Mutating a nanobody against an Enterococcus GyrI-like protein

The target was a GyrI-like small molecule binding domain-containing protein from Enterococcus.

Target sequence: MFEPTKPRHSDVPFDVVPEHMQQEIWHMIFMRPMKGLPLTSPQRFHFFKNKIAGTLSVVYSQSDPYFSDGITAPYVEAYKDIEFPKAMYVYDDGNELLMTLDEKPV

Starting nanobody, numbered sequentially along the chain: QVQLVESGGGLVQAGGSLRLSCAASGFNASTLPMAWYRQAPGKEREWVAAIFSFFRSTKYADSVKGRFTISRDNAKNTVYLQMNSLKPEDTAVYYCYVFPDDPYWGQGTQVTVSA

Here is the predicted structure of the unmutated complex.
Amino acid sequence: MFEPTKPRHSDVPFDVVPEHMQQEIWHMIFMRPMKGLPLTSPQRFHFFKNKIAGTLSVVYSQSDPYFSDGITAPYVEAYKDIEFPKAMYVYDDGNELLMTLDEKPV
Amino acid sequence: QVQLVESGGGLVQAGGSLRLSCAASGFNASTLPMAWYRQAPGKEREWVAAIFSFFRSTKYADSVKGRFTISRDNAKNTVYLQMNSLKPEDTAVYYCYVFPDDPYWGQGTQVTVSA
């Protein structure tokens, strides 16, 4: 049901999560190991800045079946003042996939 | 039009090495994540490695960690998979993969590892 060929939409402003970061987050969903693990809605993303190390970490997960992983990258000077959201979600609404900051009812 | 062309496959003895290449056209390979997948006879296609542009990071399947390295040459618009310490279970057709708006696969390159 959570298929990579569904239309993808985002209502997350680019000054909240930069466009190319949103693009790479989409790919984190679809470039995972596919060893029979179904992708389920929602996909959850949590952002963590480490100002001492100069890094941004994104922890991404799903609940059932449970999966969690993370990626850490240095952030460039242009992003040092961006206040990333605490959480971001990707939902499957049946016809399309929606990236949003709004946690929807289960 | 997006095109991916794999090359570098062949027959190699266990313990040997190969380097696969994925020449990309129709998009800038340095701006999108790219991945390698493989498919052994009678098995489903499985993910092997990915390289991310913005996060400047690589990820590997557990079965290949420490043996395989994914890398990118932006000047040649090409992604590589360096395969070391090859095992017979690495025998498969290897596919390059990118997903701009739709998924695109290369035609694949055969890797055969003999005992």

All structures and binding changes were computed predictions, not laboratory measurements.

Trial 1 made p.Pro33Leu + p.Arg56Trp in the starting binder, the first template, and the verdict on predicted binding was that it worsened. In CDR1, Pro33 had rested against target Glu24 and His27, while Arg56 in CDR2 had only grazed target Pro74 and Val76. The variant could not be placed reliably, so the cause remained unclear.

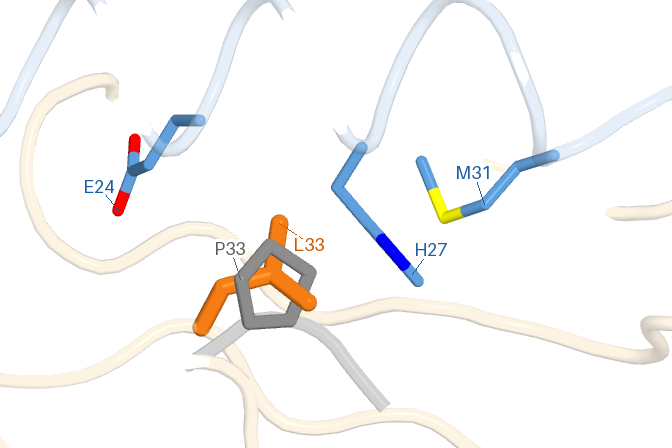
Binder p.Pro33Leu near target Glu24, His27 and Met31, with the old side chain gray, the new one orange and target residues blue. Each close-up shows one of several predicted models, with close polar atoms joined by dashes; the discussion ignores those that don't recur across predictions.

Trial 2 evaluated p.Phe54Gly + p.Pro100Tyr, and the prediction for binding was unfavorable. Phe54 in CDR2 had lain against target Met21, Glu24 and Tyr79, whereas Pro100 in CDR3 had scarcely reached target Arg8. No dependable pose emerged. Glycine removes the ring and loosens the backbone, a plausible cost, although the tyrosine may have contributed.

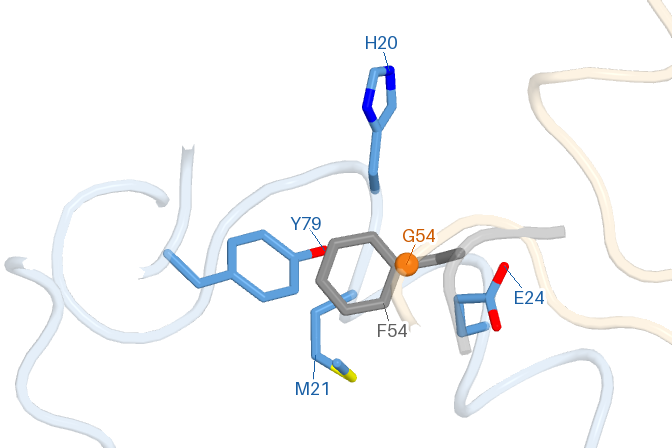
Binder p.Phe54Gly beside target His20, Met21, Glu24 and Tyr79.

Given p.Lys59Ile + p.Pro103Thr, the trial 3 variant was expected to fall far short of the template in binding. Binder Lys59 had formed a salt bridge with target Asp69 and a hydrogen bond to the target Gly70 backbone, while binder Pro103 had just brushed target Thr5. The new pose was uncertain, but isoleucine can make neither of lysine's polar interactions, so it was the likelier culprit.

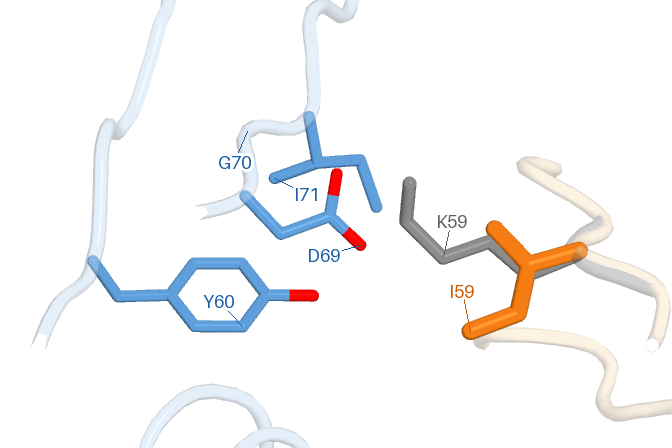
Binder p.Lys59Ile, overlaid on the template's pose, near target Tyr60, Asp69, Gly70 and Ile71.

In trial 4, p.Leu32Ile + p.Phe54Leu within the binding loops disfavored predicted binding. Binder Leu32 had made no consistent contact, which pointed toward position 54. Leucine is hydrophobic but lacks the flat face that Phe54 had offered target Met21 and Tyr79. Without a reliable pose, this reading stayed tentative.

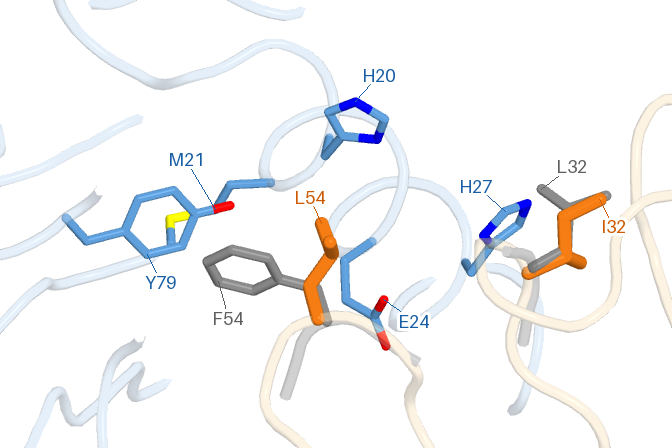
Binder p.Leu32Ile + p.Phe54Leu with target His20, Met21, Glu24, His27 and Tyr79.

For this binder, p.Phe52Glu + p.Ser57Thr in trial 5 was predicted to hinder binding severely. In CDR2, Phe52 had covered Glu24, His27 and Met28 on a target helix, and binder Ser57 had touched target Ile71. The variant had no convincing placement. Replacing a nonpolar ring with a negative charge near target Glu24 probably mattered more than threonine's added methyl group.

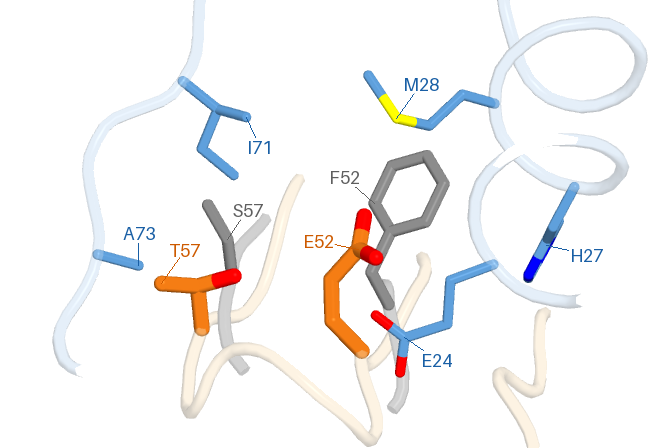
Binder p.Phe52Glu + p.Ser57Thr with target Glu24, His27, Met28 and Ile71.

In trial 6, p.Pro33Asn was predicted to leave the binder about as potent as the template, which was retained. Asn33 gave up proline's contact with target Glu24, but hydrogen-bonded to target His27 and reached Met31. Binder Asp101 also gained a backbone hydrogen bond to target Arg8. Extra hydrogen bonds need not help, since polar groups must shed water to form them.

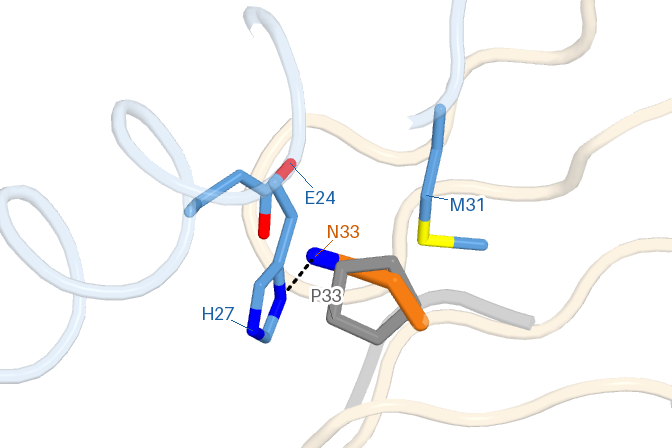
Binder p.Pro33Asn facing target Glu24, His27 and Met31.

Trial 7 introduced p.Pro33Ala + p.Tyr97Trp, and the computed verdict was improved binding. Their partners were unchanged: target Glu24 and His27 for Ala33, and target Met31 for Trp97 in CDR3. The larger indole may have covered the methionine better, or alanine may have relaxed CDR1, but the contacts did not settle it. This variant became the template.

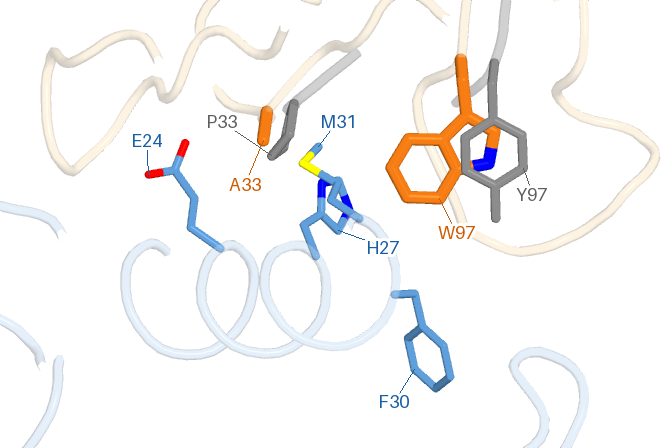
Binder p.Pro33Ala + p.Tyr97Trp with target Glu24, His27, Phe30 and Met31.

Trial 8 assessed p.Phe99Leu, and the call on predicted binding was favorable. In the template, this CDR3 phenylalanine had leaned only on target His27. Leucine met target Arg8, His27 and Phe30 and made a backbone hydrogen bond to His27, while binder Pro103 settled against target Thr5. The smaller, branched side chain apparently let the loop seat more closely, and it was carried forward.

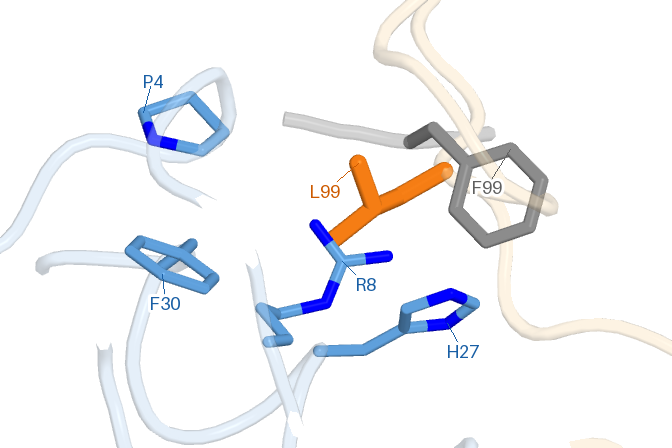
Binder p.Phe99Leu among target Pro4, Arg8, His27 and Phe30.

With p.Phe55Tyr + p.Arg56Ala, the trial 9 variant was expected to bind far less well than the template. Binder Phe55 had occupied a hydrophobic pocket lined by target Met21, Met28, Val58, Ile71 and Ala73, while binder Arg56 had hardly touched target Val76. No trustworthy pose resulted. Burying a hydroxyl in that pocket could be costly, though losing the arginine may also have mattered.

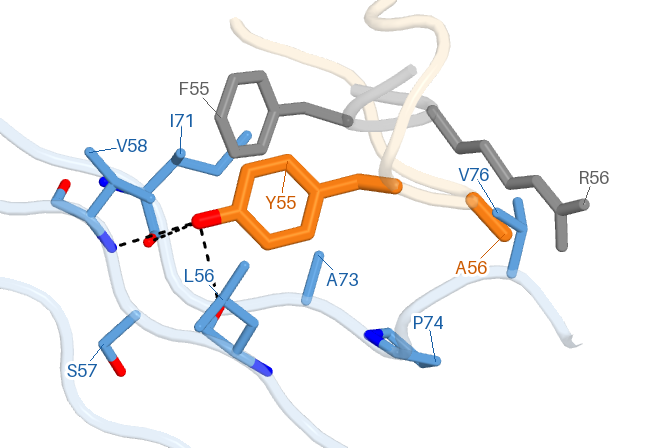
Binder p.Phe55Tyr + p.Arg56Ala near target Val58, Ile71, Ala73, Pro74 and Val76.

In trial 10, p.Ala33Phe + p.Ser53Asn within the binding region strongly disfavored modelled binding. Phe33 kept target His27 and reached Met31, but lost alanine's packing and backbone hydrogen bond with target Glu24. Asn53 preserved serine's backbone bond to that glutamate. Binder Leu32, Ala35 and Phe54 lost contact with target His27, Met31 and His20, respectively, suggesting that added bulk had shifted the loops along the helix.

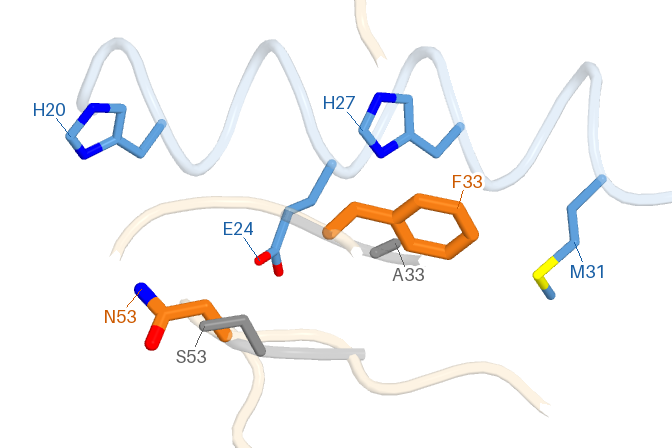
Binder p.Ala33Phe + p.Ser53Asn with target His20, Glu24, His27 and Met31.

For this binder, p.Phe54Met + p.Leu99Phe in trial 11 hindered predicted binding. Both new residues kept their predecessors' partners, and Phe99 added target Pro4. Other contacts appeared too, but binder Pro103 left target Thr5, and framework Tyr37 lost its hydrogen bond to the target Phe30 backbone. Undoing the mutation from trial 8 probably explained at least part of the decline.

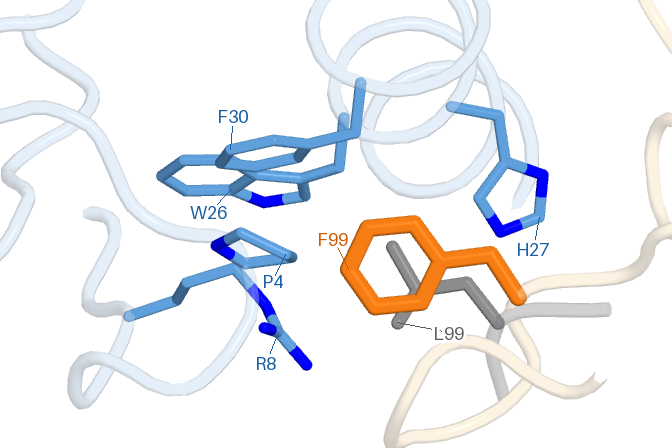
Binder p.Leu99Phe among target Pro4, Arg8, Trp26, His27 and Phe30.

In trial 12, p.Ala33Leu + p.Pro100Leu was predicted to render the binder more potent, and the variant became the template. Leu33 lost alanine's backbone bond to target Glu24 but extended its packing to target Met28 and Met31, good nonpolar partners for leucine. Leu100 kept the backbone bond to target Arg8, and binder Tyr37 switched to the target Met31 backbone. Leu33 had also appeared in the unfavorable trial 1, so its companion mutation or its surroundings evidently mattered.

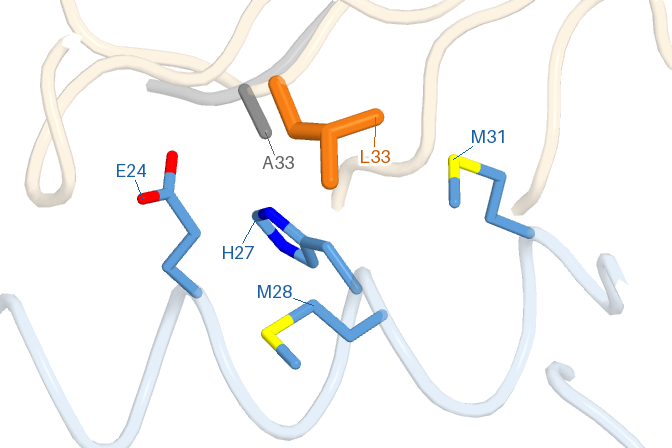
Binder p.Ala33Leu facing target Glu24, His27, Met28 and Met31.

Trial 13 made p.Leu100Asp, and the verdict was sharply worsened predicted binding. Position 100 traded its backbone hydrogen bond to target Arg8 for bonds to target Gln23 and His27. Despite some new packing elsewhere, binder Leu33 lost target Glu24 and Met28, and binder Tyr37 lost its bond to target Met31. The charge seemed to redirect CDR3 and disturb the wider interface.

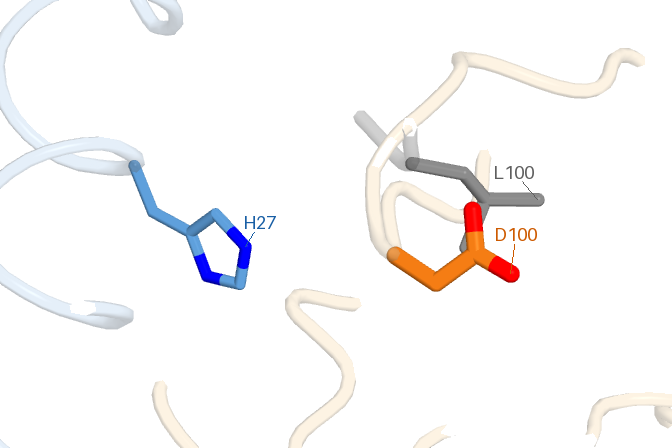
Binder p.Leu100Asp beside target His27.

Trial 14 evaluated p.Leu32Tyr + p.Leu33Ala + p.Ser53Lys + p.Phe54Tyr, and the predicted effect on binding was favorable. Tyr32 rested on target Gln23, where leucine had only skimmed the helix, and Ala33 drew back to target Glu24 and His27. Lys53 and Tyr54 preserved the backbone bonds to target Glu24, and the latter kept target His20 and Tyr79 but left Met21. Binder Phe55 exchanged target Ala73 for Ile25 and Phe47, perhaps sitting deeper in its pocket. No mutation could be credited alone, and all four entered the template.

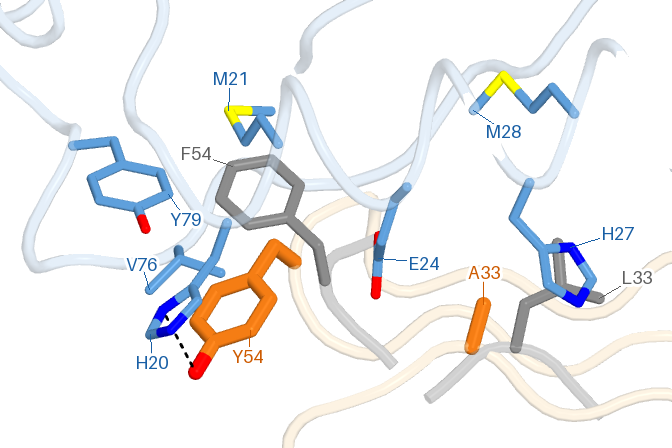
Binder p.Leu33Ala + p.Phe54Tyr with target His20, Met21, Glu24, His27, Met28 and Tyr79.

Given p.Ala33Gln + p.Phe55Met, the trial 15 variant was expected to trail the template badly in binding. Binder Ala33 had fitted against the target helix, and binder Phe55 had filled the pocket between that helix and the target's strands. The new arrangement was unresolved. Flexible methionine may have replaced the rigid ring poorly, while glutamine added polar bulk.

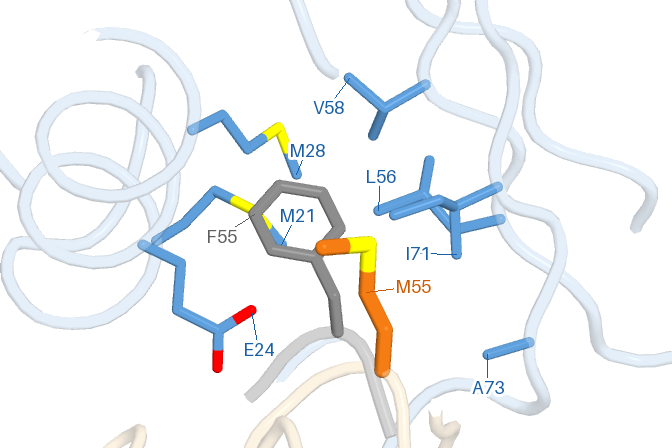
Binder p.Phe55Met among target Met21, Met28, Leu56, Val58 and Ile71.

In trial 16, p.Phe55Gln + p.Leu99Thr within the binding loops heavily disfavored predicted binding. Glutamine put an amide in place of the pocket-filling ring, and threonine shortened a side chain that had reached target Arg8, Trp26, His27 and Phe30. No credible pose was found, plausibly because two largely nonpolar patches had both received polar partners.

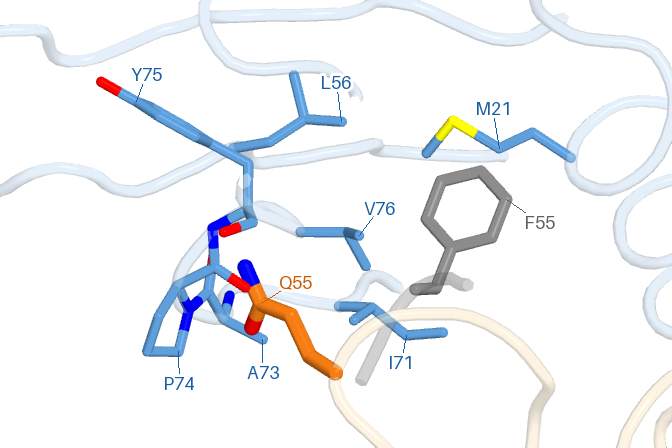
Binder p.Phe55Gln, overlaid on the template's pose, near target Met21, Leu56, Ile71 and Ala73.

For this binder, p.Phe52Leu + p.Asp101Asn in trial 17 was computed to hinder binding. Leu52 held on to target Glu24 and Met28 but lost the ring's contacts with target His27, Met31 and Ile71. Asn101 kept the backbone bond to target Arg8. Reduced coverage at position 52 was the more visible explanation, although removing a negative charge near the arginine could have contributed.

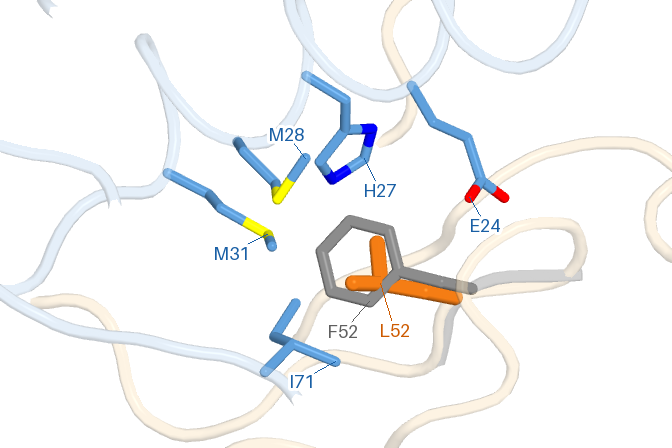
Binder p.Phe52Leu facing target Glu24, His27, Met28, Met31 and Ile71.

In trial 18, p.Phe52Asp + p.Leu100Asn was predicted to render the binder far less potent than the template. Binder Phe52 had spanned the target helix and Ile71, and binder Leu100 had made a backbone bond to target Arg8. The variant's placement was doubtful, but its chemistry echoed trials 5 and 13: an acid near target Glu24 and a small polar residue at binder position 100.

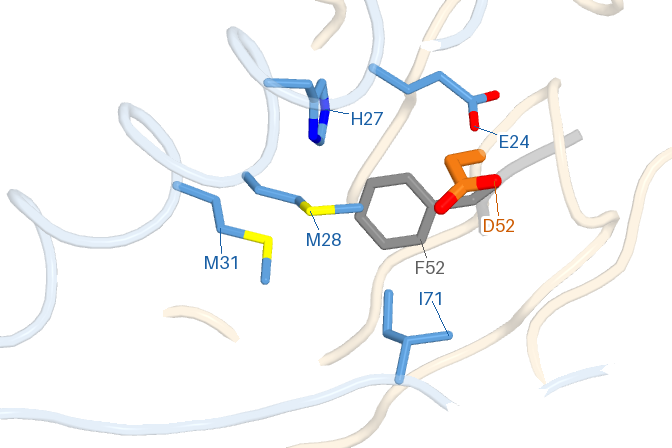
Binder p.Phe52Asp, overlaid on the template's pose, with target Glu24, His27, Met28, Met31 and Ile71.

Trial 19 combined p.Phe52Tyr + p.Tyr54Ile + p.Phe55Leu + p.Asp101Ser, and the verdict was much worse predicted binding. Leu55 still touched target Met21, Met28 and Ile71 but no longer reached Ile25, Phe47, Leu56 or Val58. Binder Tyr52 lost target His27, and binder Arg56 lost its hydrogen bond to the target Pro74 backbone. Binder Ile54 and Ser101 kept the earlier contacts. An underfilled pocket was a likely cause, though it was not isolated.

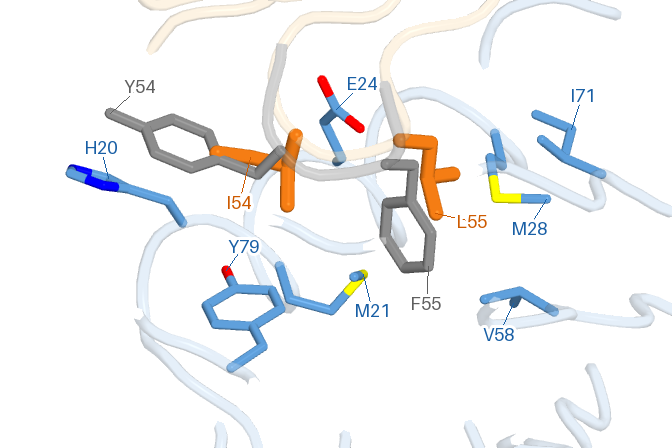
Binder p.Tyr54Ile + p.Phe55Leu with target His20, Met21, Glu24, Met28, Val58, Ile71 and Tyr79.

The best design was the trial 14 variant, which differed from the start by p.Leu32Tyr + p.Pro33Ala + p.Ser53Lys + p.Phe54Tyr + p.Tyr97Trp + p.Phe99Leu + p.Pro100Leu. Its interface was modelled with confidence, and it was predicted to bind far better than the starting nanobody.

Final sequence: QVQLVESGGGLVQAGGSLRLSCAASGFNASTYAMAWYRQAPGKEREWVAAIFKYFRSTKYADSVKGRFTISRDNAKNTVYLQMNSLKPEDTAVYYCWVLLDDPYWGQGTQVTVSA

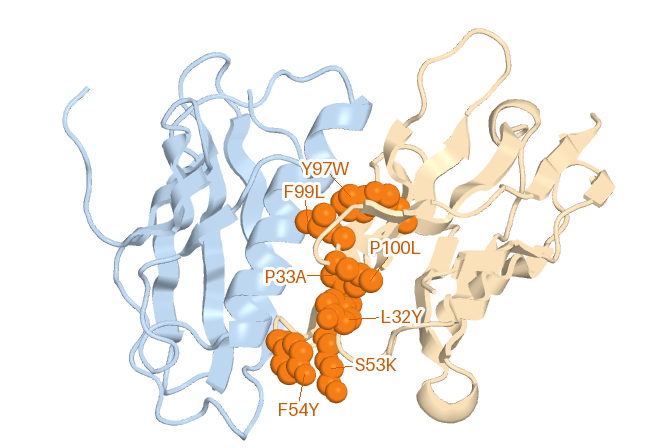
The final complex, with the target pale blue, the binder pale orange and side chains that differ from the start as orange spheres.

Overall, the predictions favored a binder that covered the target helix from His20 to Met31 with mostly nonpolar side chains. In CDR2, they preferred Phe55 in the hydrophobic pocket, Phe52 across target Met28, Met31 and Ile71, and an aromatic residue at position 54 beside target Tyr79. Backbone hydrogen bonds from binder positions 53 to 55 to target Glu24 supported this packing, as did the salt bridge from binder Lys59 to target Asp69. These preferences were all inferred from combined mutations.

In CDR3, the clearest preference was for leucine over phenylalanine at position 99, against target His27 and Phe30. The best design also placed Trp97 on target Met31, with backbone bonds from binder Leu100 and Asp101 to target Arg8. In CDR1, it set Tyr32 against target Gln23, while binder position 33 accommodated alanine, leucine or asparagine, depending on context. The predictions argued directly against aspartate at binder position 100 and, less directly, against acids at 52, nonaromatic residues at 54, a bulky ring at 33, loss of Lys59 and every tested replacement of Phe55, even tyrosine.